Side-chain swaps in a minibinder against a Flavobacteriaceae DUF1569 protein

The target is a DUF1569 domain-containing protein from Flavobacteriaceae.

Target sequence: MSNKQLDLINQQLVKIENHIPQINLIKTKASKASIGWHLDHSLKVFNAVCTATIQSNPKDYKWALNFWRTLLFKLNYIPRGKAKAPKYVLPPENIKENDIRNQLKTAKSNLSALQNLPKTSFFKHFIFGKLNKKQTLRFLRMHTHHHLKIIAKIE

Starting binder sequence: DLSPKELKEVAFLLNKPFDQFGPENIKKNKAVQKAYDKLQAGKVKNLKDVKEVIDTLMAGIMAQ

The two are predicted to dock like this:
């Protein structure tokens, strides 16, 4: 099955790669964090979500109505700046270009693996609840877009 | 931007999380109260307004 979200995500990964030379650029009017911070965070989230989805047991998936998922996916919107991210997706103080490149390589491999998963493979999001494979791909695109939009304001 | 029909639907839907947050919690948070009043007054006029209300209410929920 052709996946429009997959094509968009691949384009976003190319954009991430193209911004790696700007890793130290910061513009506090647009964000308190550097381009490198947004790149590293985006890839950490991307890979953590992929790992959780790959490791899920598809038989444990149970659809439930979720207000914030319904509304925010309809709006194509990630709320800015207020939700606390888990510590394991927070970038280190010293963000290294090679670490971003390694995470990008992992993200490309994970995206390929995700495509082959059962439809009810899932990850659990603290706001959106359990997201199946299709919803997980849409979340990855939305979350990556959110940070690339901020990066565009910095550069 | 949202069509007039889409805006009306979203404004209606936003009442639910405000109701769940509760009137006592709304009163305690000036930013959330202001966003609620804007919604009730029909002053949520575009997608930017919708996003600001969402950001404000989510911040209030997470501060609990």
């Amino acid at each position: 099955m052709s996946n429009k979200q997959l094509d968009l995500i691949n384009q976003q990964l190319v954009k991430i790669e193209n911004h790696i030379p700007q890793i130290n650029l910061i513009k506090t009017k647009a964000s308190k964090a550097s381009i490198g911070w947004h790149l590293d965070h985006s890839l950490k989230v991307f890979n953590a979500v992929c790992t959780a989805t790959i490791q899920s047991n598809p038989k444990d998936y149970k659809w439930a109505l979720n207000f914030w998922r319904t509304l925010l996916f309809k709006l194509n919107y990630i709320p800015r700046g207020k939700a606390k991210a888990p510590k394991y997706v927070l970038p280190p103080e010293n963000i290294k270009e090679n670490d971003i490149r390694n995470q990008l390589k992992t993200a490309k491999s994970n995206l390929s693996a995700l495509q082959n998963l059962p439809k009810t493979s899932f990850f659990k999001h603290f706001i959106f609840g359990k997201l199946n494979k299709k919803q997980t791909l849409r979340f990855l695109r939305m979350h990556t877009h959110h940070h690339l939009k901020i990066i565009a304001k910095i550069e | 931007d949202l069509s007039p029909k889409e805006l009306k639907e979203v404004a209606f839907l936003l009442n639910k999380p405000f109701d769940q947050f509760g009137p006592e919690n709304i009163k305690k948070n000036k930013a959330v109260q202001k966003a609620y009043d804007k919604l009730q007054a029909g002053k949520v006029k575009n997608l930017k307004d919708v996003k600001e209300v969402i950001d404000t209410l989510m911040a209030g929920i997470m501060a609990q």

All structures and outcomes described here are computed from models of the binding interface, and none has been measured.

The first candidate carries I54V, which is predicted to destabilize the complex relative to the starting design. In the binder's fourth helix, I54 rests against the target's W68, L71 and L72. Valine keeps W68 and picks up P79 but loses both leucines, suggesting that a side chain one carbon smaller cannot span this hydrophobic patch. The starting design remains the running best.

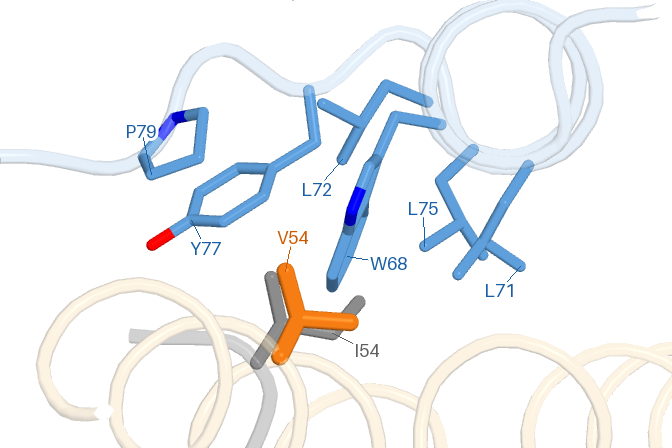
I54V beside target W68, L71, L72 and P79, with the old side chain in gray, the new one in orange and target residues in blue. In every panel, a dashed line is a polar contact in that particular model; the text goes by what most predictions agree on, which may be fewer bonds.

With M58R, predicted affinity falls sharply. One helical turn beyond position 54, the binder's M58 lies against target W68, P79 and I127, whereas the arginine variant cannot be placed reliably on the target. A flexible, nonpolar methionine suits these neighbors, and a charge among them is probably costly to bury.

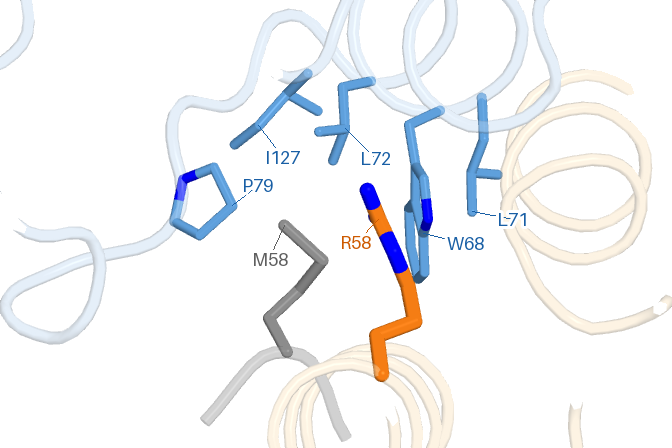
M58R laid onto the earlier design's pose, near target W68, P79 and I127.

The next candidate pairs E9H with L57K and is predicted to diminish binding greatly. E9, in the binder's first helix, has no consistent target contact, while L57 in the fourth touches target W68. No dependable binding arrangement emerges after the swaps. Putting a charge in place of leucine beside the tryptophan is a plausible cause, although the two swaps are not separated.

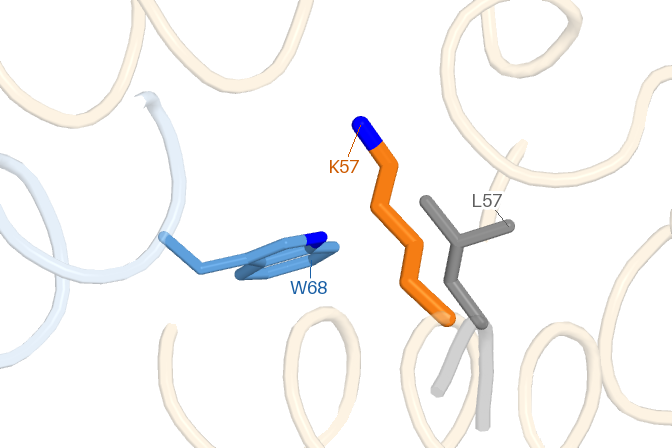
L57K beside target W68.

Combining I54M and M58R is expected to reduce affinity severely. Both original residues contact target W68 and its nonpolar neighbors, and without them the binder's placement becomes uncertain. Because M58R alone has a similar effect, this candidate says little about methionine at position 54.

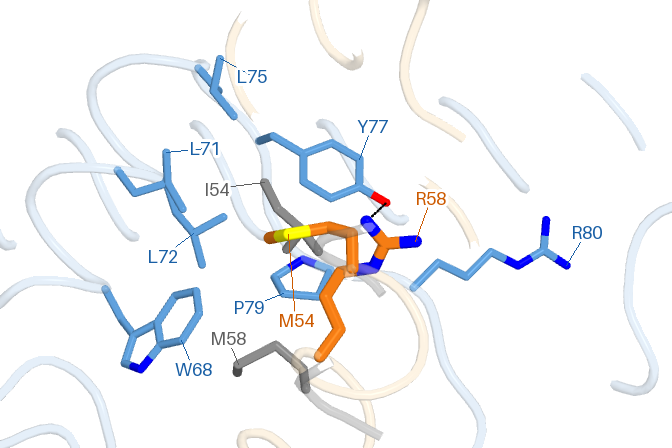
I54M and M58R with target W68, L71, L72, Y77 and P79.

L13V together with K51W is predicted to destabilize the complex strongly. L13 in the binder's first helix touches target F67, and K51 in the fourth lies along target Y77, close to the like charge of target K149. The variant yields no trustworthy model of the complex. Valine's shorter reach and lower helix propensity could be responsible, as could tryptophan's bulk.

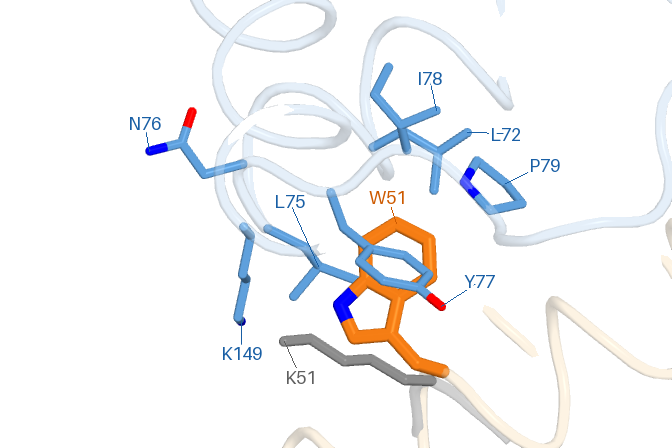
K51W laid onto the earlier design's pose, near target L75, Y77 and K149.

Predicted affinity drops steeply with D55L. The binder's D55, in the fourth helix, sits against target Y77 and forms hydrogen bonds to it and to the backbone of target R80. Leucine's side chain can form neither bond and touches only target P79, with the binder in a different orientation. The aspartate thus appears to help fix the binder against this target loop.

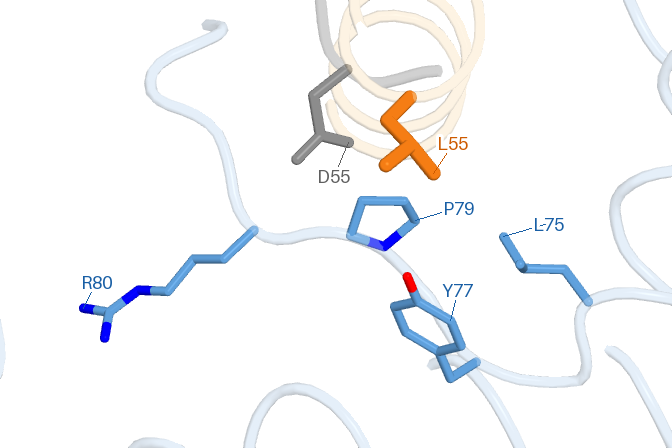
D55L with target Y77, P79 and R80.

V50W is predicted to diminish binding substantially. The binder's V50, also in the fourth helix, only grazes target L75, and the tryptophan variant has no well-defined position on the target. So light a contact does not explain the loss, though the large ring may crowd the interface or the binder's own helices.

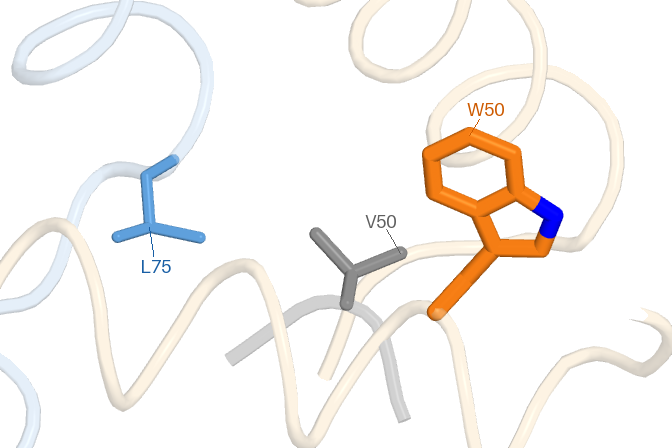
V50W near target L75.

L2N leaves predicted affinity essentially unchanged. In the binder's N-terminal loop, L2 leans on target L75, which asparagine merely brushes. This peripheral hydrophobic contact seems to contribute little, and the swap is not kept.

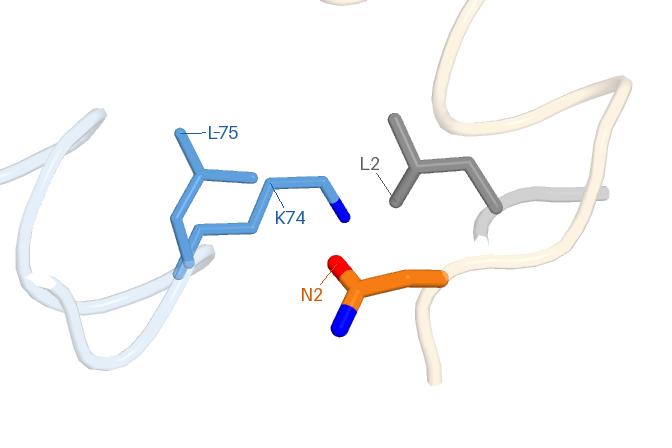
L2N near target K74 and L75.

A candidate with I54D and D55N is expected to reduce affinity drastically. The first swap introduces a carboxylate where isoleucine meets target W68, L71 and L72, and the second neutralizes the residue that hydrogen bonds to target Y77 and R80. The resulting complex is too uncertain to interpret. Burying an acid is likely unfavorable, but its share of the loss is unknown.

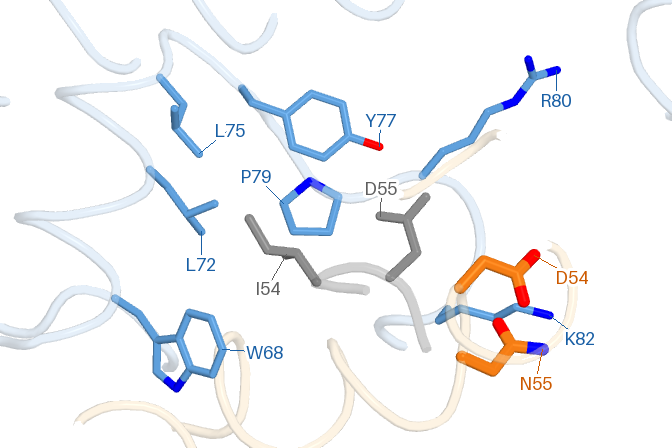
I54D and D55N laid onto the earlier design's pose, near target W68, L72, Y77 and R80.

Together, K16Q and A59G are predicted to leave the complex about as stable as before. Glutamine at binder position 16 preserves the lysine's contact with target F67, which suggests that the contact needs no charge. Glycine at 59 retains only a trace of the alanine's contact with target K82. The starting design is still the running best.

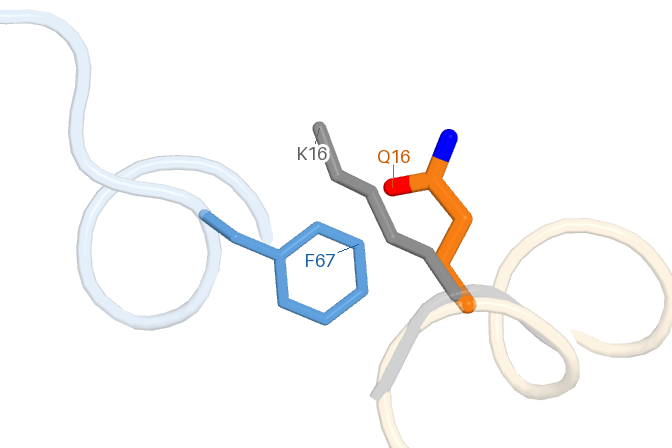
K16Q beside target F67.

With V10W and P17F, predicted affinity falls by a wide margin. Both positions lie in the binder's first helix, where V10 meets target L71 and P17 meets target F67 and W68. The variant cannot be docked with any certainty. Two large rings may overfill spaces suited to compact side chains, although either swap could be the main cause.

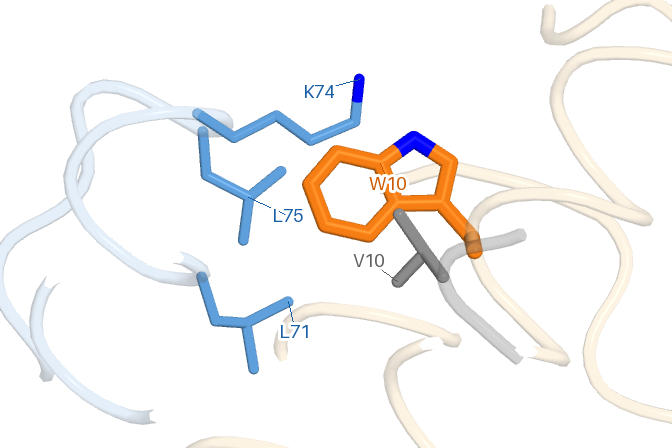
V10W with target L71, K74 and L75.

D55Q combined with M58S is predicted to destabilize the complex greatly. Glutamine keeps the hydrogen bonds to target Y77 and the R80 backbone, while its packing shifts from Y77 to P79. Serine scarcely reaches target W68 and P79 and loses I127. Elsewhere, binder V10 and I54 gain contacts, but L13 leaves target F67 and M62 leaves target F126 and I127. Preserving the hydrogen bonds is evidently not enough, and lost hydrophobic coverage or the lost negative charge may explain why.

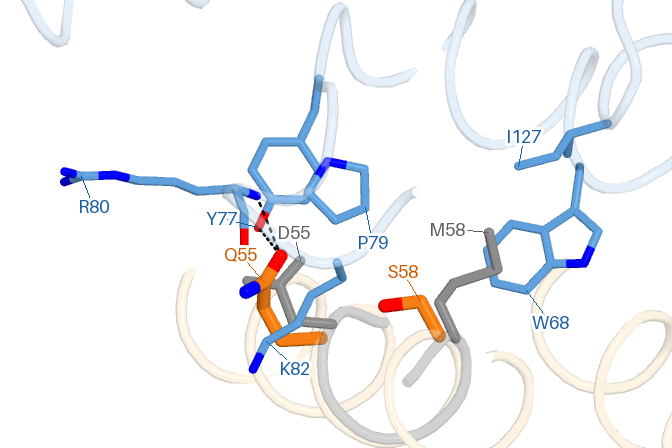
D55Q and M58S with target W68, Y77, P79, R80 and I127.

I54Y is predicted to diminish binding. Tyrosine keeps target W68 and L71, loses L72, and extends to L75, Y77 and P79. Other contacts rearrange: binder L13 gains target T70, L71 and K74, while binder L2, V10 and P17 lose L75, L71 and F67, respectively. The ring may displace the first helix, offsetting its own wider reach. Like valine, it gives up L72, so isoleucine's particular shape probably matters.

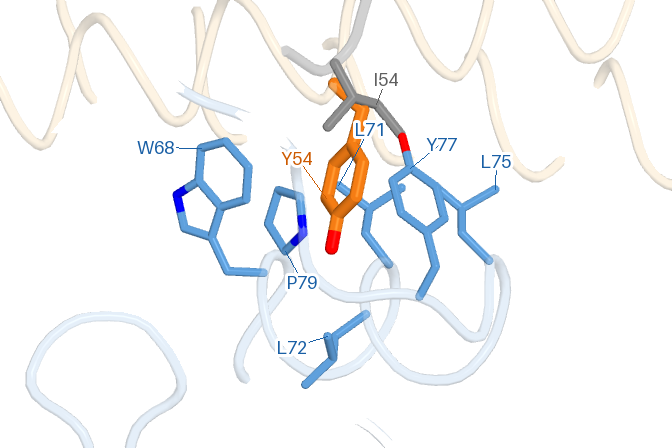
I54Y with target W68, L71, L72, L75, Y77 and P79.

K51Y together with E52D is expected to enhance affinity. Tyrosine maintains the contact with target Y77 and removes a positive charge near target K149. The binder's E52 has no consistent partner, whereas D52 forms a salt bridge with target R80, and binder D55 additionally touches target P79. Relieved repulsion and the new ion pair could both contribute, but neither swap is tested alone. This candidate becomes the running best.

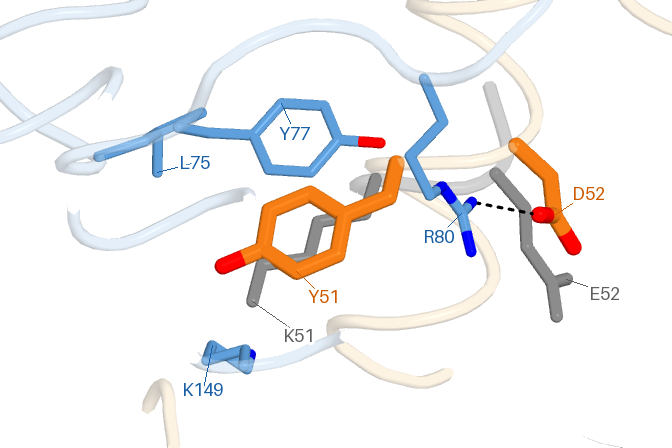
K51Y and E52D with target Y77, R80 and K149.

Added to that design, A11K is predicted to boost binding. Neither alanine nor lysine at this first-helix position makes a lasting contact with the target. Nearby, however, binder E9 gains a salt bridge to target K74, V10 reaches the same lysine, and L13 meets target T70, while binder D55 loses its P79 contact. The effect appears indirect, perhaps through a shift in how the helix sits. The swap is carried forward in the new running best.

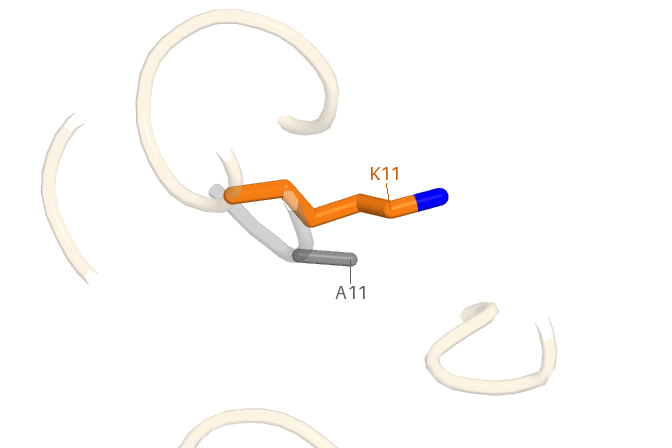
A11K, with no target residue close enough to be drawn.

On this background, E9Y makes no appreciable difference to predicted affinity. Tyrosine replaces the salt bridge to target K74 with a packing contact, and binder V10 loses touch with that lysine. An aromatic ring against the lysine's aliphatic chain may roughly compensate for the ion pair. The running best keeps E9.

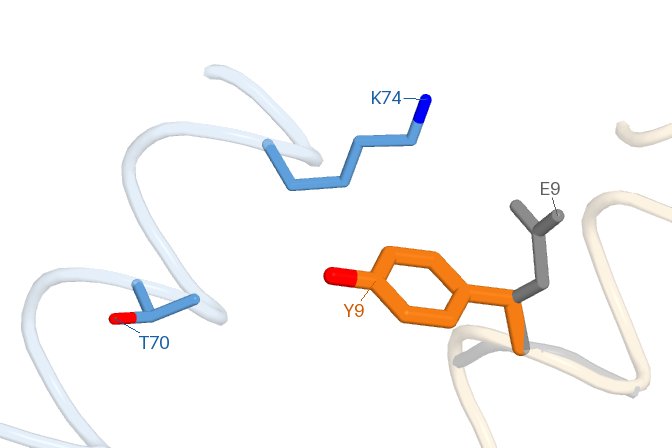
E9Y with target T70 and K74.

Predicted affinity falls heavily with A59I and I61G. In the running best, A59 has no persistent target contact, and isoleucine there only skims target K82. Glycine at 61 removes a contact with target W68, and binder V10 also loses target L75. Uncovering the tryptophan and loosening the fourth helix with glycine are plausible causes, though A59I may contribute. Neither swap is kept.

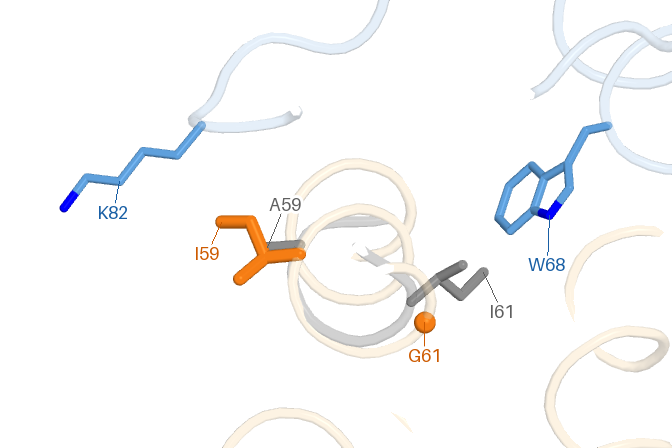
A59I and I61G with target W68 and K82.

The best design overall carries A11K, K51Y and E52D. It is predicted to bind far more strongly than the starting design, and its interface is modelled with confidence.

Final binder sequence: DLSPKELKEVKFLLNKPFDQFGPENIKKNKAVQKAYDKLQAGKVKNLKDVYDVIDTLMAGIMAQ

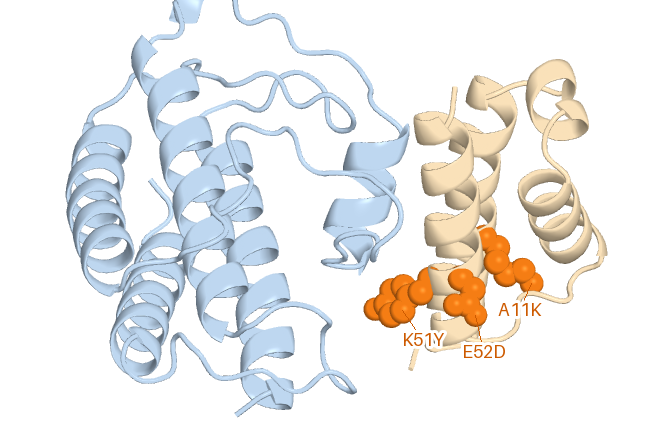
The final complex, with the target in pale blue, the binder in pale orange and the side chains that differ from the start as orange spheres.

Against this target, the predictions favor nonpolar coverage of W68 and its neighbors by the binder's fourth helix, using I54, L57, M58 and I61, with M62 extending to target A83 and F126. Isoleucine is preferred to valine or tyrosine at 54, and methionine to arginine at 58. Beside the target loop bearing Y77 and R80, they favor a hydrogen-bonding aspartate at binder position 55 and the combination of Y51 and D52, which clears a like charge from near target K149 and pairs an acid with target R80.

The binder's first helix covers target F67, T70, L71, K74 and L75, largely through the modestly sized nonpolar V10, L13, L14 and P17. Lysine at 11 is favored despite making no steady contact, while binder positions 2, 9 and 16 tolerate the alternatives tried. The predictions argue against charged or very small residues facing target W68, leucine at 55, and tryptophan at 50. Candidates with tryptophan at 10 or 51, or phenylalanine at 17, also fare poorly, although those swaps appear only alongside another change.